A binder that lies against a pair of helices has to cover their exposed hydrophobic side chains while accommodating the charges around them. The target here, a ribbon-helix-helix protein of the CopG family from Pseudomonadota, poses this problem with a helical surface of leucine, isoleucine, phenylalanine and alanine, interspersed with glutamate and arginine. All structures and effects described below come from a structure prediction model, and real binding may differ.

Target sequence: MKDKDTENKTAQFRIRLTPSEKAIVEKNASEAGVTMSEYLRRRVLGHRVMSRADEKTINELRRIGGLLKQTHNVTDGVFSRETAAALREITDAIKRVAARGDESGGEA

Starting minibinder, 75 residues: SEEIRRQEEIVRELRERYERLKKEGNSQEVLDLLVEIAEYFASPSFALEIKAKLFKIIAKGAKLLNEKIEEEARQ

This is the structural model for those sequences.
Amino acid sequence: MKDKDTENKTAQFRIRLTPSEKAIVEKNASEAGVTMSEYLRRRVLGHRVMSRADEKTINELRRIGGLLKQTHNVTDGVFSRETAAALREITDAIKRVAARGDESGGEA
Amino acid sequence: SEEIRRQEEIVRELRERYERLKKEGNSQEVLDLLVEIAEYFASPSFALEIKAKLFKIIAKGAKLLNEKIEEEARQ
């Protein structure tokens, strides 16, 4: 058995997955744009792994929120009630999309 | 005015699209609608009263987006 503790380098271990489990990990890593190793490392350490599609959705929602805030300022707050309602819904949508990456109890 | 009438027509078409997406849309389609409306809303050429109508659609659409995202997460 080979010694895995060499000069501050990587510790490693081996796990077994069913074919369907491996396919799920491969799919999730691919959707996030990371390797299976990076995906597993992040998840084992309790970090979120967000898909690239979800990141894009969040960025678009932030852009919409910014446009609403900018227009509110230019119109001297004429739409303050409507702006608040829309921004609240946009913030909630961002939280829901971000929660998709939280499968192991990441922070909200 | 004729400019306002044209803008009212745009609002009508966007509202109709919202209603279709409410019945049969997915979250991505709703997001695409919101992005388009936000771009109209940001345009200096749109009248203030038209922007008020666009706000109402954005608010409804953002709520619909939340509902679709939540439904898709549960599936």

The binder uses its second and third helices. On helix 2, Leu31, Val35, Ala38, Phe41 and Ala42 follow the target from Thr57 to Thr71. On helix 3, Leu48, Lys51, Ala52 and Phe55 gather around target Phe79, while Ala62, Asn66, Ile69 and Glu70 face the stretch from Glu89 to Val97. Each mutant is made from and compared with the reference, the best design so far, which at first is the starting sequence.

The mutation E39Q leaves predicted binding unchanged. Binder Glu39 forms a salt bridge with target Arg63, whereas the neutral glutamine finds no steady partner, and binder Val35 and Ala38 lose contact with target Ile64. The salt bridge appears to contribute little, as is common for ion pairs exposed to water. The reference keeps Glu39.

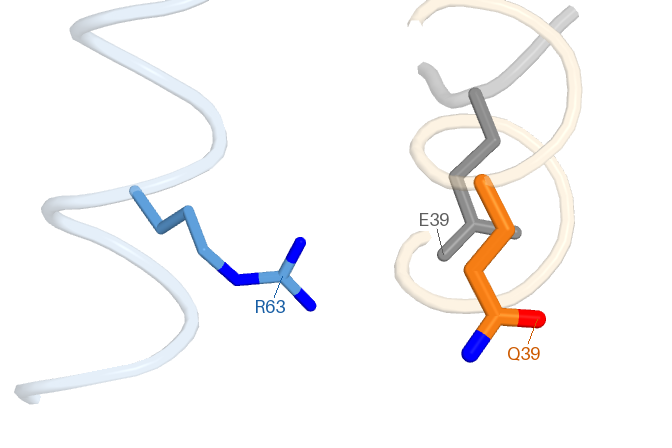
E39Q beside target Arg63, with the old side chain in gray, the new one in orange and the target's residues in blue. Here and below, any dashes link polar atoms that lie close in one sampled model; a bond that most other predictions lack is treated as absent in the text.

With L48I, on helix 3, predicted binding is again unchanged. Leucine touches target Thr75 and Phe79; isoleucine, which branches closer to the backbone, reaches only Thr75. Binder Ala38 also parts from target Ile64. Neither lost contact seems essential, but the mutation offers no gain and is set aside.

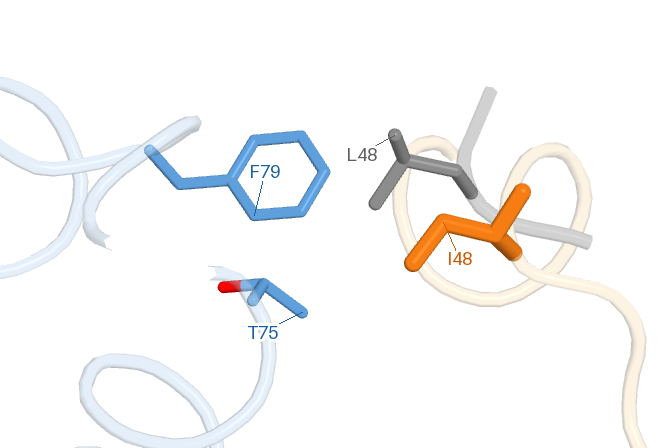
L48I with target Thr75 and Phe79.

Combining A52K and A62K greatly reduces predicted binding. In the reference, binder Ala52 rests against target Phe79 and Ala62 against Glu89. The model cannot place the mutant reliably, so its contacts are unknown. A long, charged lysine may not fit where a methyl group lets the helices approach closely, even with a glutamate nearby, but either mutation could be responsible. Both alanines stay.

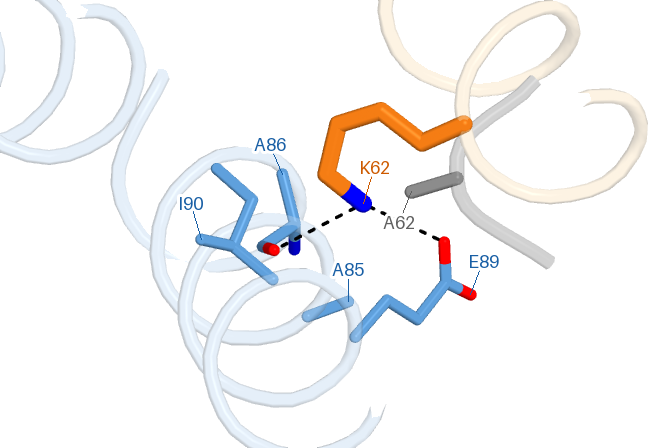
A62K among target Ala85, Ala86, Glu89 and Ile90.

For the double mutant L48V and N66F, predicted binding is also greatly reduced, and no dependable complex emerges. Binder Leu48 normally contacts target Thr75 and Phe79. Binder Asn66 hydrogen bonds to target Glu89 and to the backbone at Glu89 and Ala93, while lying against Asp92 and Ala93. Phenylalanine is bulkier and its ring cannot make these bonds, which makes N66F the likelier cause, although the valine is not tested separately. Neither is kept.

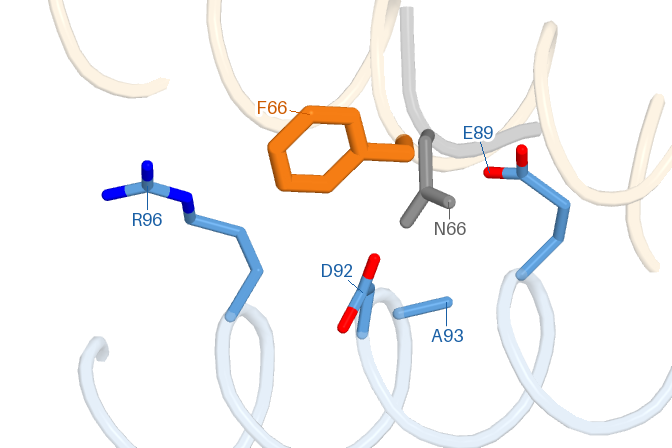
N66F with target Glu89, Asp92, Ala93 and Arg96.

On its own, N66E reduces predicted binding. The mutant's position on the target is uncertain, but chemistry suggests a reason. The asparagine amide can donate hydrogen bonds, while the longer glutamate carboxylate only accepts them and would bring negative charge close to target Glu89 and Asp92. Both replacements tried for binder Asn66 thus lack a side-chain donor. The asparagine remains.

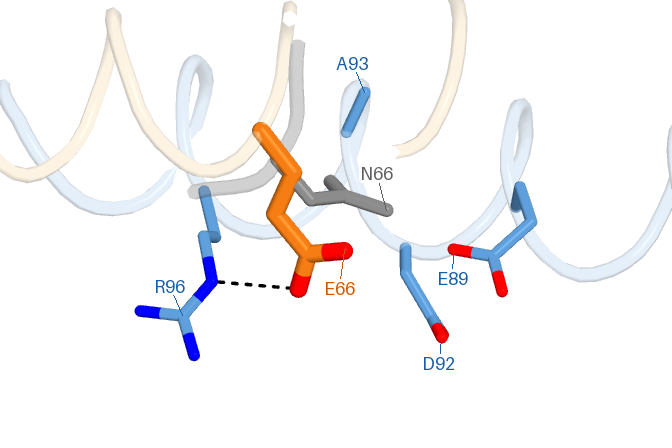
N66E with target Glu89, Asp92, Ala93 and Arg96.

When V35R and A59I are made together, predicted binding is improved. On helix 2, Val35 lies against target Ile64, and the arginine instead forms a salt bridge with target Glu60. On helix 3, Ala59 only grazes target Ala86 and Glu89, whereas isoleucine settles against Glu82, Ala85 and Ala86. The small target alanines plausibly leave room for a larger hydrophobic partner. The gain could come from either mutation or both, and this double mutant becomes the reference.

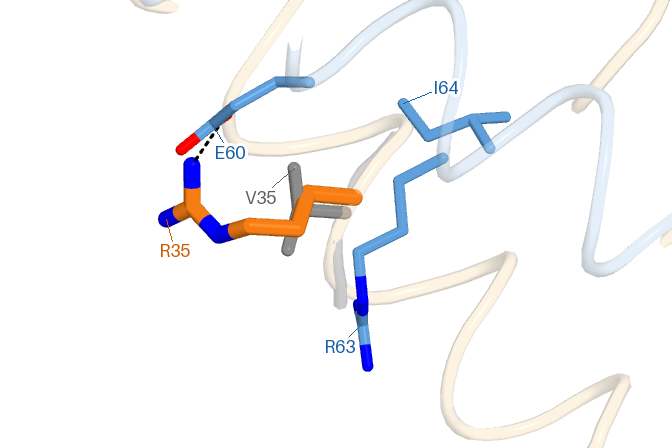
V35R with target Glu60, Arg63 and Ile64.

Enlarging an aromatic side chain on helix 2 with F41W makes no appreciable difference to predicted binding. Tryptophan contacts target Leu68 and Thr71, just as phenylalanine does. Its additional ring finds no new partner, which may be why it adds nothing, and the mutation is not carried forward.

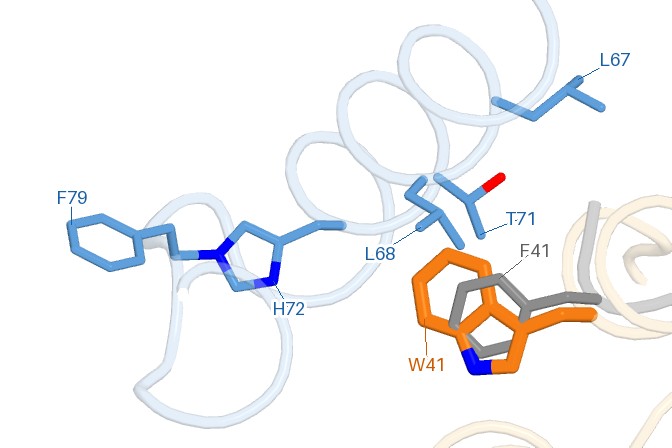
F41W with target Leu67, Leu68, Thr71, His72 and Phe79.

The pair F55R and I69W sharply reduces predicted binding. In the reference, binder Phe55 nestles among target Leu68, Phe79, Glu82 and Thr83, bridging the two helices, and binder Ile69 lies on Ala93 and Arg96. The mutant has no trustworthy modelled arrangement. Arginine would put a charge into a largely nonpolar site, and tryptophan may be too large for the space that isoleucine occupies. These possible costs cannot be separated, and both mutations are dropped.

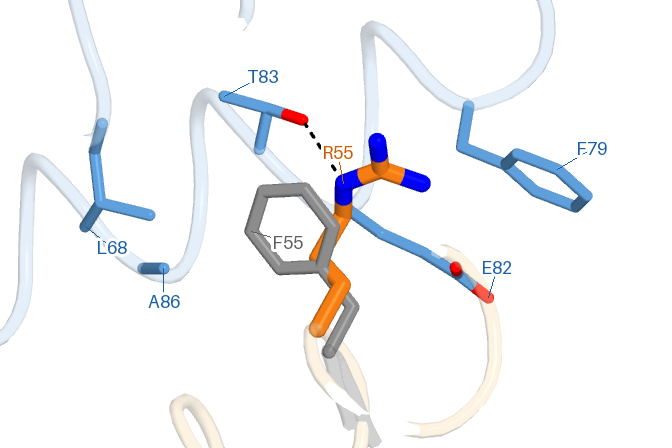
F55R among target Leu68, Phe79, Glu82, Thr83 and Ala86.

After A38L, predicted binding stays level. Binder Ala38 touches target Ile64, and leucine extends that contact to Leu67 and Leu68. Elsewhere, however, binder Phe41 and Ile58 lose target Leu68, Phe41 picks up Thr75, and binder Leu31 loses Thr57. The larger side chain seems to redistribute the packing with no net benefit, so Ala38 is retained.

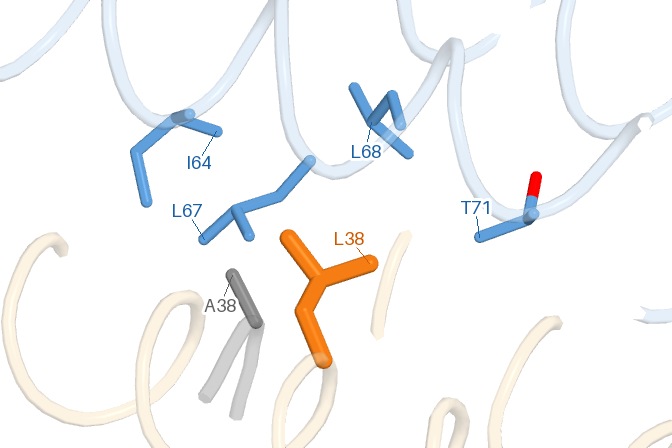
A38L with target Ile64, Leu67, Leu68 and Thr71.

The mutation F41I improves predicted binding. Isoleucine contacts the same target residues as phenylalanine, Leu68 and Thr71. Nearby, binder Arg35 gains contact with target Ile64 and binder Ala38 with Leu67, while on helix 3 Ala52 loses target Phe79 and Phe55 loses Thr83. A compact side chain may let helix 2 seat better than either aromatic residue does, though the contacts alone do not establish this. The mutant becomes the reference, now carrying Arg35, Ile41 and Ile59.

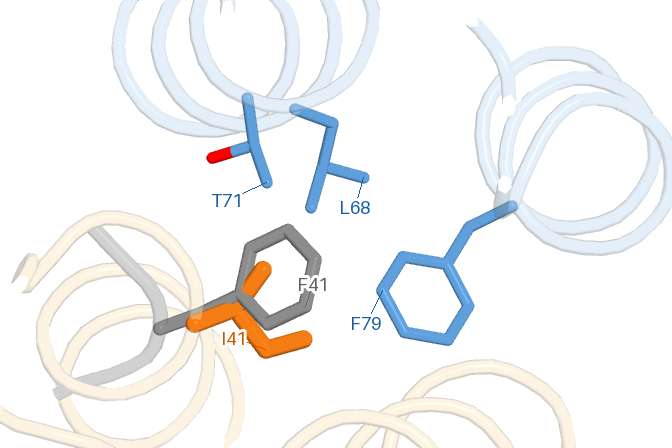
F41I with target Leu68, Thr71 and Phe79.

Introducing a charge with L48E leaves predicted binding as it was. Binder Leu48 now touches only target Phe79, and glutamate preserves that contact, presumably through its methylene groups. Together with L48I, this suggests a partly exposed position with loose requirements. The reference keeps leucine.

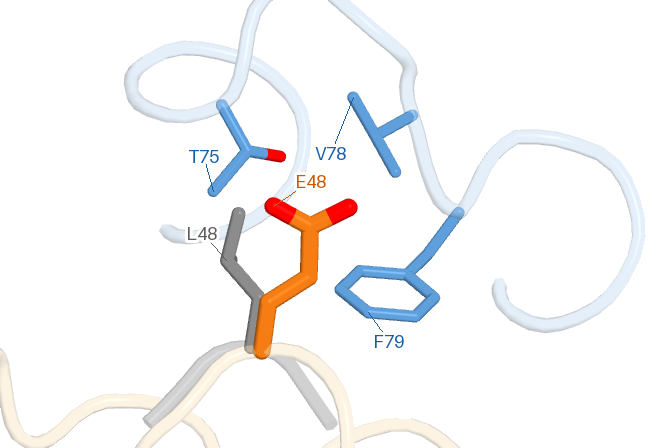
L48E with target Thr75, Val78 and Phe79.

In the R35N mutant, predicted binding is essentially unchanged. Binder Arg35 in the current reference lies along target Glu60 and Ile64 without its earlier salt bridge. Asparagine maintains contact with Ile64 and hydrogen bonds to Glu60, so a positive charge appears unnecessary here. With nothing gained, Arg35 stays.

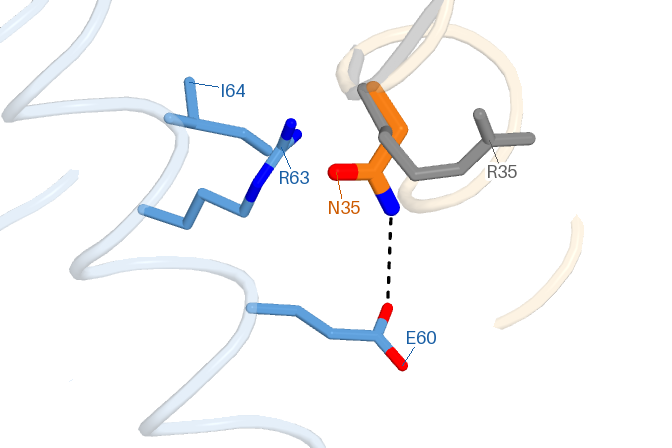
R35N with target Glu60, Arg63 and Ile64.

A38V likewise has little effect on predicted binding. Valine adds target Leu68 to the Ile64 and Leu67 contacts of alanine. Binder Ala52 regains target Phe79, but binder Arg35 loses Ile64. As with leucine at this position, extra bulk is accommodated without apparent reward, and the mutation is not adopted.

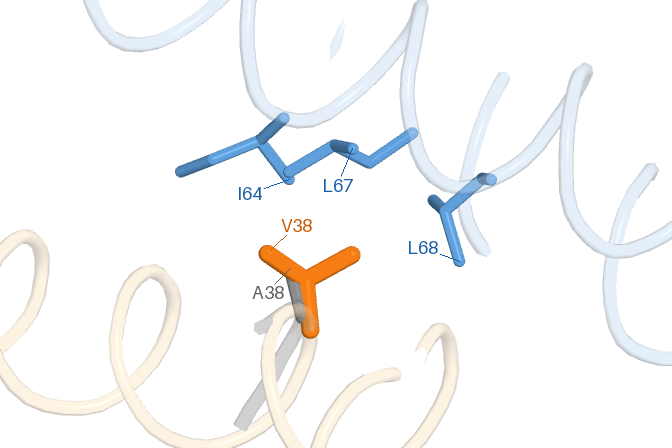
A38V with target Ile64, Leu67 and Leu68.

With R35K and A52S together, predicted binding holds steady. Lysine keeps arginine's contacts with target Glu60 and Ile64 and adds a salt bridge to Glu60. Serine, like the alanine it replaces, only brushes target Phe79. Both conservative changes seem tolerated, although opposing effects could cancel. The reference stands.

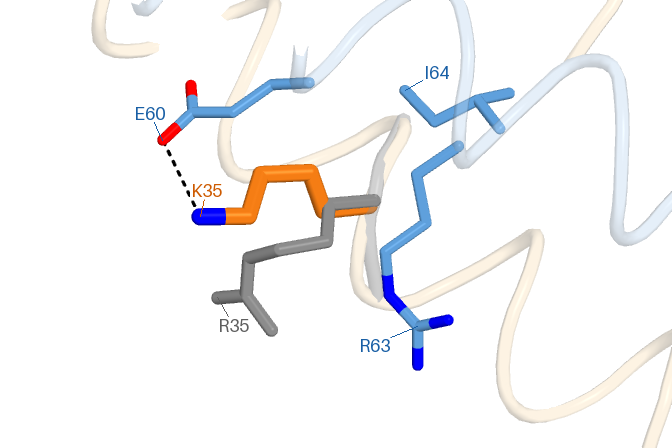
R35K with target Glu60, Arg63 and Ile64.

Pairing F55I with A62R reduces predicted binding severely. Binder Phe55 contacts target Leu68, Phe79 and Glu82 in the reference, and binder Ala62 sits against Glu89; the mutant cannot be positioned with confidence. Isoleucine may fail to span the space filled by the aromatic ring, and arginine, like lysine before it, may crowd position 62. Neither mutation is isolated, and neither is kept.

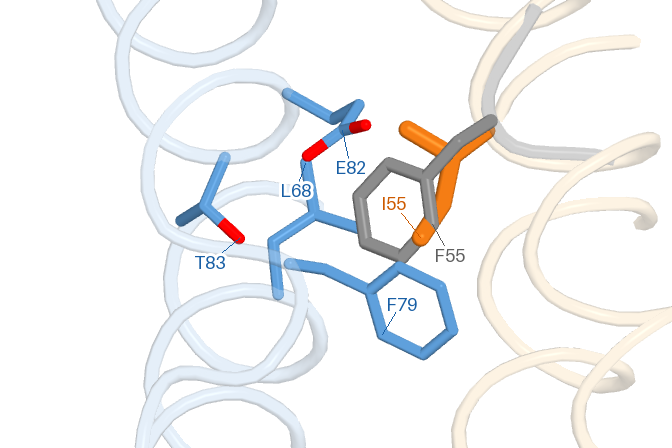
F55I laid onto the earlier design's pose, with target Leu68, Phe79, Glu82 and Thr83.

Removing one carbon with I59V leaves predicted binding about the same. Valine still reaches target Glu82, Ala85 and Ala86, while binder Ala52 gains target Phe79 and binder Phe55 gains Thr71 and Thr83. Either branched side chain appears sufficient to cover this patch, and Ile59 is retained.

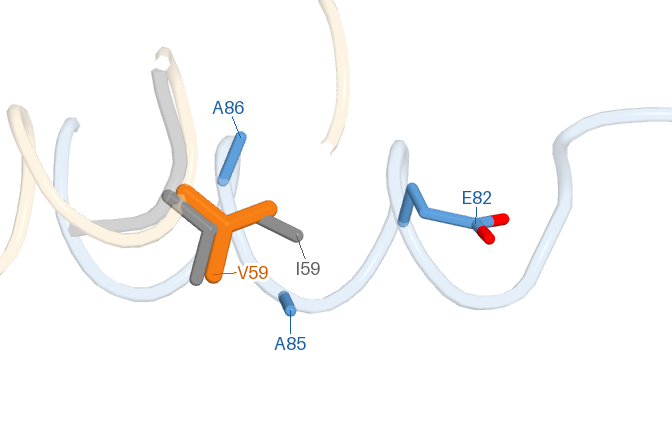
I59V with target Glu82, Ala85 and Ala86.

The best design overall carries V35R, F41I and A59I. Its predicted binding is greatly improved over the start, and its interface is modelled with confidence.

Final sequence: SEEIRRQEEIVRELRERYERLKKEGNSQEVLDLLREIAEYIASPSFALEIKAKLFKIIIKGAKLLNEKIEEEARQ

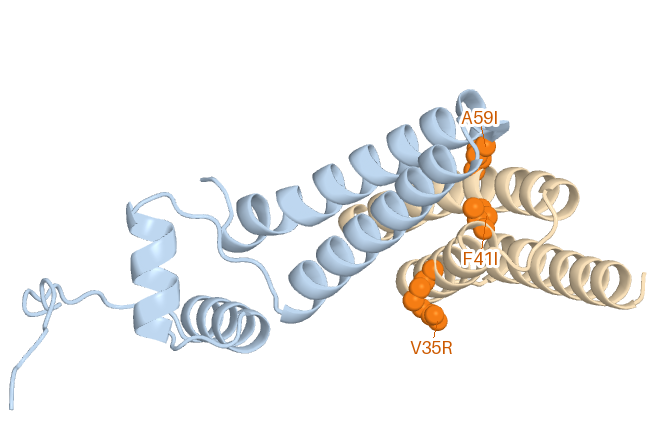
The whole final complex, with the target in pale blue, the binder in pale orange and the side chains that differ from the start as orange spheres.

Against this target, the predictions favor closely fitted hydrophobic side chains alongside a hydrogen-bonding anchor. On binder helix 2, isoleucine at position 41 is preferred to an aromatic ring opposite target Leu68 and Thr71. On helix 3, they favor keeping Phe55 against target Leu68 and Phe79, a small Ala62 against Glu89, and Ile69 against Ala93, Arg96 and Val97, though the evidence for these comes only from double mutants. Binder Asn66 supplies the anchor, bonding to target Glu89, Arg96 and the nearby backbone. Isoleucine or valine at binder position 59, over target Ala85 and Ala86, is favored in combination with a polar residue at 35, where arginine, lysine or asparagine can meet target Glu60.

Binder positions 38, 39 and 48 are more forgiving, and an extra contact or salt bridge does not by itself improve predicted binding. The changes to avoid are glutamate at 66 and, on the less certain evidence of paired mutations, replacement of Phe55, long basic side chains at 52 or 62, and bulky aromatic rings at 66 or 69.